The nanobody covered a surface of a bacterial YCII-related domain-containing protein made up of a proline-rich loop, one face of the helix that follows it, and the neighbouring strands. All structures were computed, and every gain, loss or tie in binding was a prediction rather than a measurement.

Target sequence: MKYLALIYSAPDAGPQPDSPEFGPYMAVWQSITDTYTNDGVMVAGEALQPVETATSIRIRNGKTELTDGPFAETKEHLGGFYMFECDTLDDAIRYAKMIPTTEHGTVEVRPIMTFE

Starting nanobody: QVQLVESGGGLVQAGDSLRLSCAASGRLSSSDLMGWFRQALGKEREFVAVIFLSSGSTYYTDSVKGRFTISRDNAKNTVYLQMNSLKPEDTAVYYCARITGSSSGGGYFHFFKFYWGQGTQVTVSS

Residues are numbered sequentially along each chain, not by an antibody scheme. At the outset, the binder's CDR2 lay against target P17, D18 and F22, its framework met the helix from M26 to D34, and its CDR3 reached across loop, helix and strands.

The first variant, F52Y/Y108P, was a far better predicted binder and became the working design. In CDR3, Y108 had touched target D12, A13 and Q16, hydrogen bonding to Q16. Proline gave up that bond but lay along the whole stretch from D12 to Q16, and its rigid ring may also have steadied CDR3. In CDR2, Y52 kept target P17 but lost F22. The two contributions could not be separated.

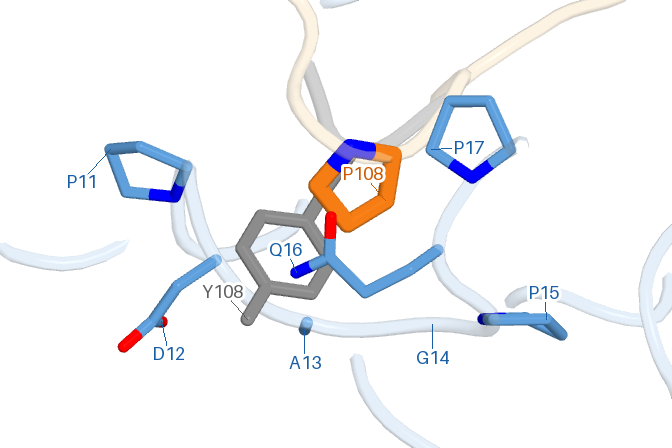
Y108P beside target P11 to P17, with the old side chain in gray, the new one in orange and target residues in blue. Here and below, any dashes link polar atoms that lie close in one sampled model; the description keeps to bonds found in a majority of the models.

G106Y/P108M/F112Q, all in CDR3, was expected to hurt greatly. The model could not place this variant reliably, so its contacts were unknown. G106 had only grazed the target loop, but P108 had fitted against it, and F112 had rested on target F22, Y25, M26 and W29. Polar glutamine was plausibly a poor partner for that hydrophobic patch.

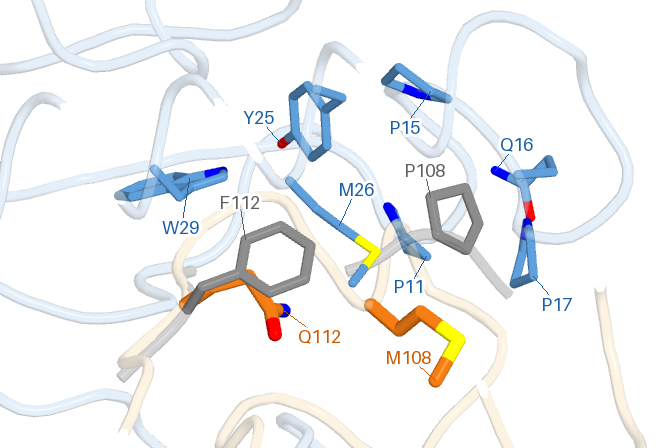
P108M and F112Q with target P11, P15 to P17, Y25, M26 and W29.

Y59W/S102R/F112R was predicted to bind far worse, again with no dependable pose. In CDR2, Y59 had touched target F22 and G23 and hydrogen bonded to the backbone of P17. In CDR3, S102 had bonded to the backbone of target L48. Arginine might have crowded that spot, while at 112 it would have brought a charge to the hydrophobic patch.

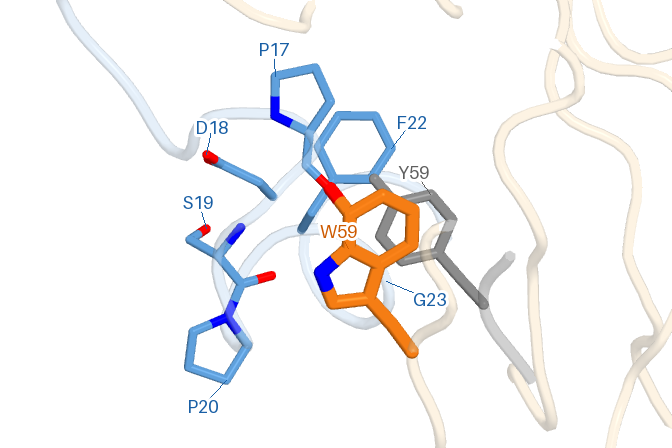
Y59W with target P17 to P20, F22 and G23.

With G107L/F111Y, the nanobody was much less likely to bind, by the model. L107 gained packing against target P17. However, F111 had filled a pocket formed by target I7, W29, E46, A47, G80, F81 and Y82, and tyrosine no longer reached G80 or F81. Its hydroxyl may have been hard to accommodate there. Framework R45 also lost its salt bridge to target D34.

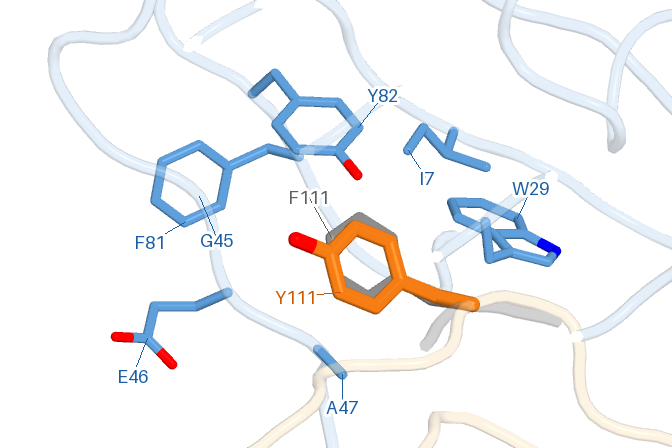
F111Y among target I7, W29, G45 to A47, F81 and Y82.

V50A/Y59W/S103Y was predicted to be helpful and replaced the working design. W59 kept target F22 and G23, added D18 and P20, and hydrogen bonded to the backbone of S19 instead of P17. Nearby, binder S55 and S57 gained hydrogen bonds to target D18. A50 in CDR2 drew back from target M26, and Y103 in CDR3, like the serine before it, only brushed target P50. The broad indole ring was thus the likeliest source of the gain, which suggested that the arginines had caused the earlier loss with Y59W.

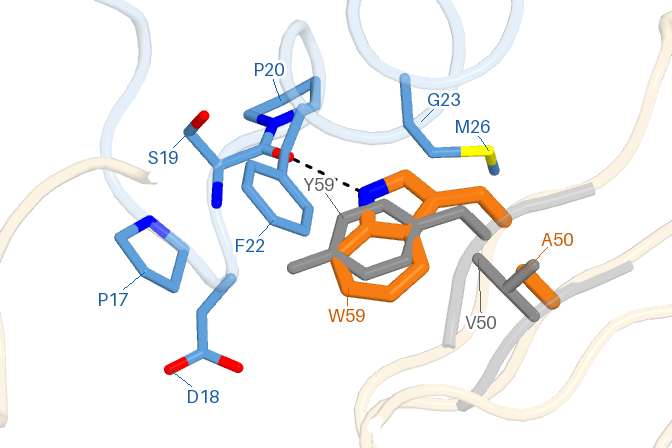
Y59W and V50A with target P17 to P20, F22, G23 and M26.

W59Y/G107N/P108F was a much poorer predicted binder. Tyrosine at 59 touched only target P17, giving up the tryptophan's spread over the loop and the start of the helix. F108 merely grazed P17, where proline had followed target D12 to Q16. A new hydrogen bond from N107 to target Q16 apparently could not compensate.

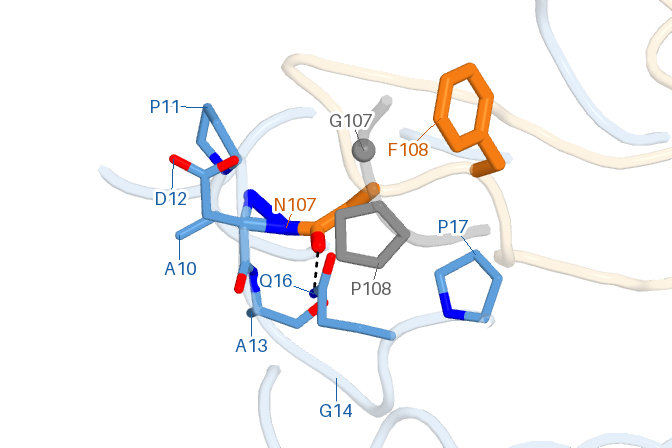
P108F and G107N with target A10 to G14, Q16 and P17.

S57T/Y103L/K113V was predicted to be very harmful. T57 preserved the serine's contacts with target D18, although binder W59 slipped off target P20, and L103 remained peripheral. The clearest change was in CDR3, where K113 had made a salt bridge with target E46 and a hydrogen bond to the backbone of G45. Valine touched both residues but could form neither bond with its side chain, a likely reason for the loss.

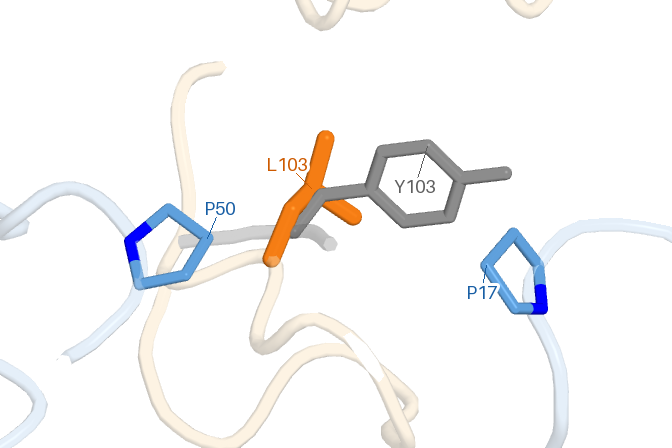
Y103L near target P17 and P50.

S102G/Y103S/S104R was predicted to bind better and was carried forward. The restored S103 packed against target P50, which tyrosine had hardly reached. G102 and R104 made no lasting contact, whereas the serines they replaced had skimmed the target around A47 to E52. These contacts did little to explain the gain, though glycine may have let CDR3 bend more comfortably.

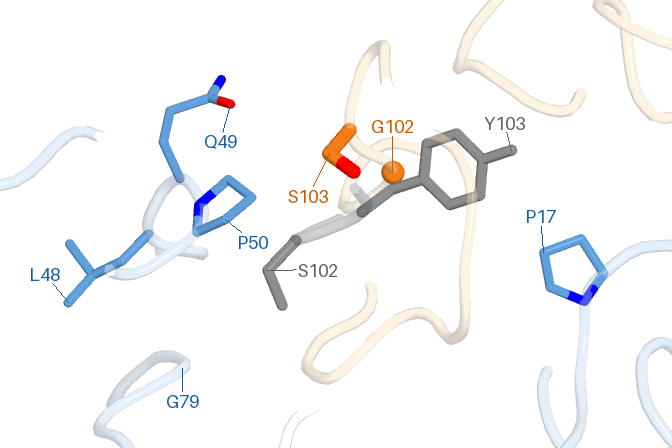
Y103S and S102G with target P17, L48 to P50 and G79.

I99F/H110R/F111Y was expected to hurt badly and gave no trustworthy pose. In CDR3, I99 had packed against target M26, H110 had touched target P11 and hydrogen bonded to its backbone, and F111 had occupied the pocket. All three replacements were larger, so crowding was a possible cause. Tyrosine at 111 had now accompanied two large predicted losses.

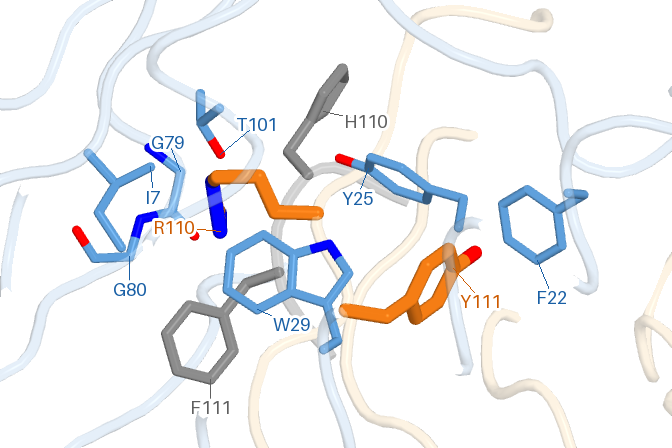
F111Y and H110R with target I7, F22, Y25, W29, G79, G80 and T101.

The model rated I99L/P108F far less likely to bind and could not settle on a placement. Leucine was a conservative replacement beside target M26, although its different branching could have mattered. Suspicion fell more on the removal of proline, since every variant that had replaced it had fared much worse.

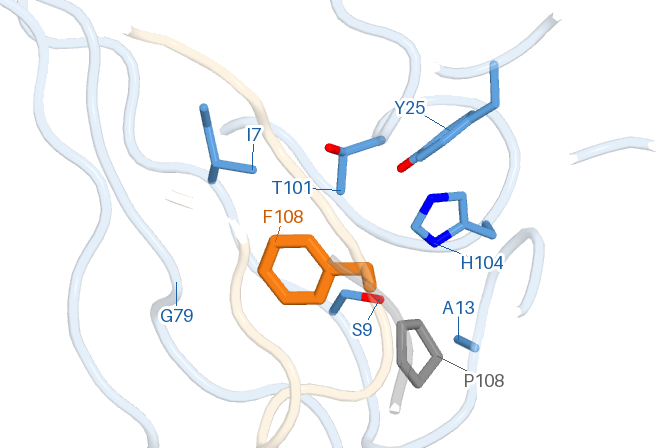
P108F with target I7, S9, A13, Y25, G79, T101 and H104.

S103V/H110S/K113H was also a far poorer predicted binder, and its pose was uncertain. Valine replaced the small serine against target P50, and serine was probably too short to reproduce the contacts of H110 with target P11. Histidine at 113, shorter than lysine and mostly uncharged at neutral pH, was unlikely to sustain the salt bridge to target E46.

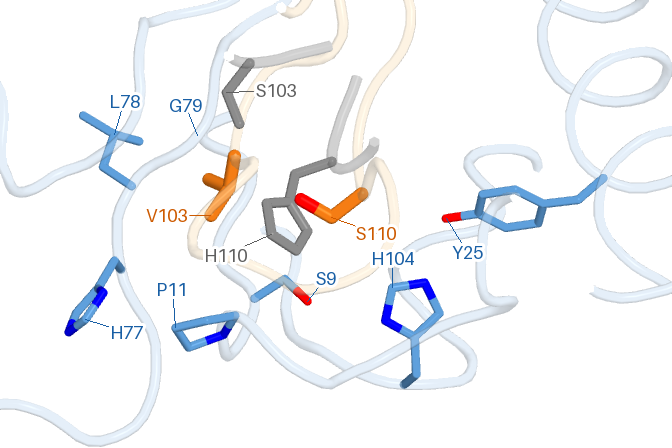
H110S and S103V with target S9, P11, Y25, H77 to G79 and H104.

Y52F/G107E/F109W was predicted to be harmless but no improvement, so the working design stood. F52 kept target P17 and regained F22, while in CDR3, W109 kept F22 and lost P17, perhaps an even exchange. E107, like glycine, stayed at the fringe of the interface. The tie hinted that the hydroxyl of Y52 was dispensable and that P108 had mattered more in the first variant.

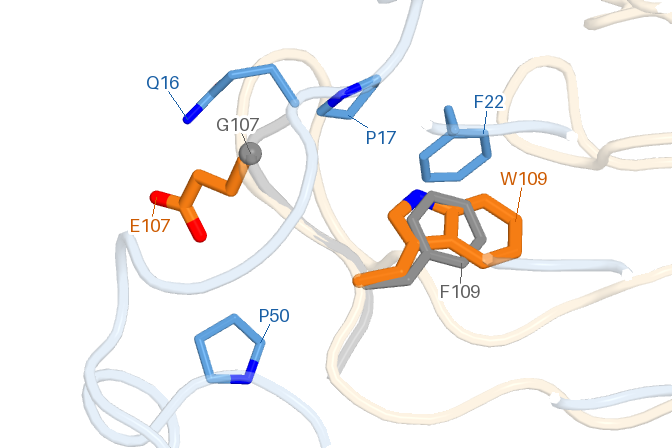
F109W and G107E with target Q16, P17, F22 and P50.

L33V/A50S/F111N was predicted to bind much worse. In CDR1, V33 retained target F22 and added M26, which S50 also packed against. Asparagine at 111 still touched target I7, W29, A47 and G80 but lost G45, E46, F81 and Y82. A small polar amide probably left the pocket underfilled. Together with the tyrosine variants, this suggested a preference for an aromatic ring without a polar group.

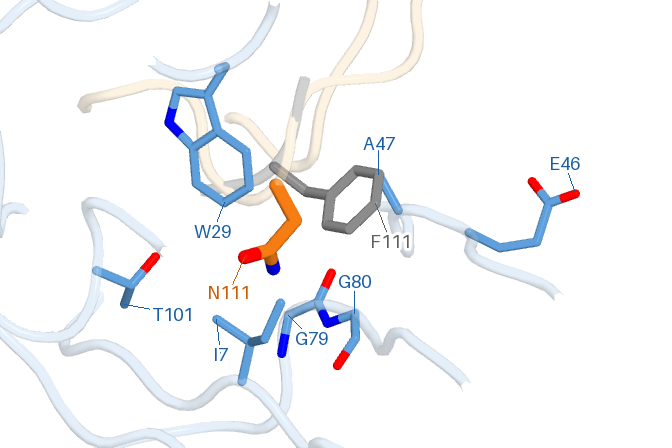
F111N among target I7, W29, E46, A47, G79, G80 and T101.

F109A/F112M/F114Y was expected to be strongly harmful, and no reliable complex emerged. These three CDR3 phenylalanines had together covered target P17 and the helix face of F22, Y25, M26, W29 and Q30. Alanine removed one ring, methionine replaced another with a flexible chain, and tyrosine added a hydroxyl to the third. Any of these could have weakened the hydrophobic cluster.

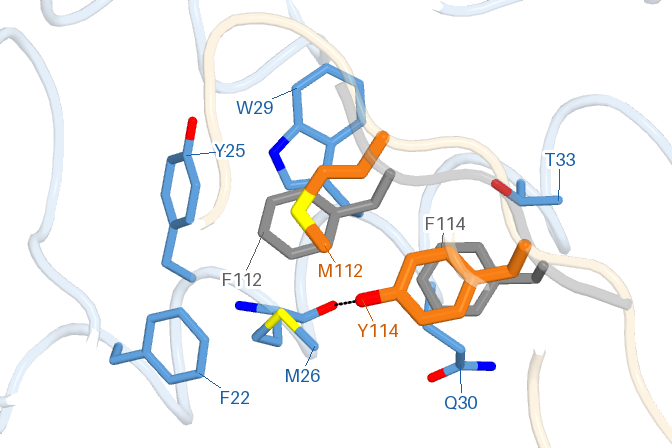
F112M and F114Y with target F22, Y25, M26, W29, Q30 and T33.

Y52W/S57A/I99W was a far poorer predicted binder that could not be positioned with confidence. Alanine removed the hydroxyl through which S57 had bonded to target D18. The tryptophans may have been too bulky where Y52 had met target P17 and I99 had met target M26.

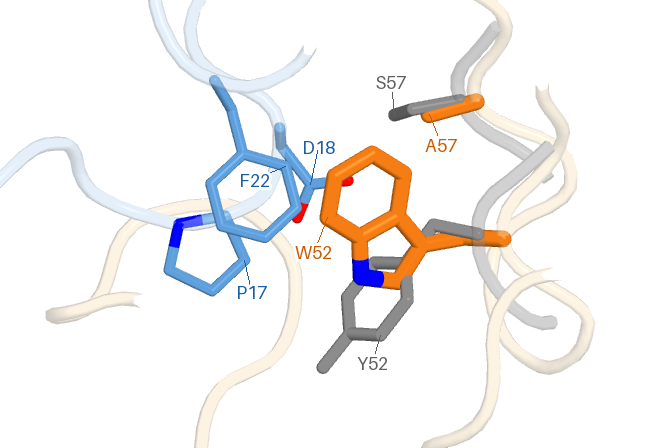
Y52W and S57A laid onto the working design's pose, with target P17, D18 and F22.

The best design overall was therefore the one reached with S102G/Y103S/S104R. It differed from the start by V50A/F52Y/Y59W/S102G/S104R/Y108P, had a confidently modelled interface, and was predicted to bind far better.

Final nanobody: QVQLVESGGGLVQAGDSLRLSCAASGRLSSSDLMGWFRQALGKEREFVAAIYLSSGSTWYTDSVKGRFTISRDNAKNTVYLQMNSLKPEDTAVYYCARITGGSRGGGPFHFFKFYWGQGTQVTVSS

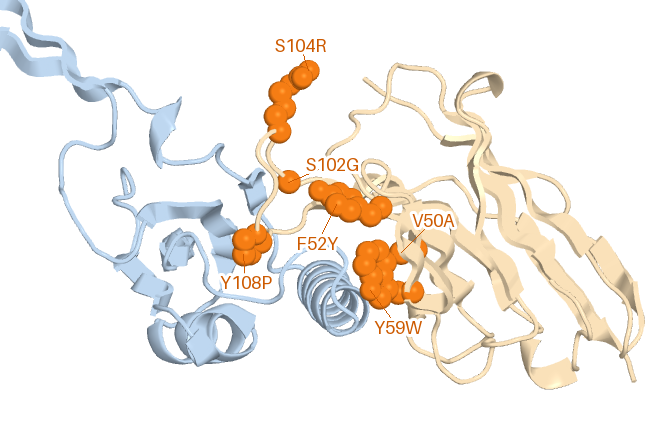
The whole final complex, with the target in pale blue, the binder in pale orange and side chains that differ from the start as orange spheres.

Because substitutions were always made in groups, the preferences of single positions remained inferences. The predictions favored a hydrophobic CDR3 core, with phenylalanine at 111 in the pocket around target I7, W29 and Y82, phenylalanines at 112 and 114 on the helix, and an aromatic residue at 109 beside target F22. Along the target loop, they favored proline at 108, histidine at 110, tryptophan at 59 and a hydroxyl at 57 for target D18. Salt bridges from binder K113 to target E46 and from binder R45 to target D34 completed the interface. The changes to avoid, by the model, were polar groups at 111 or 112, aromatic bulk at 99, replacement of P108 and loss of the charge at 113.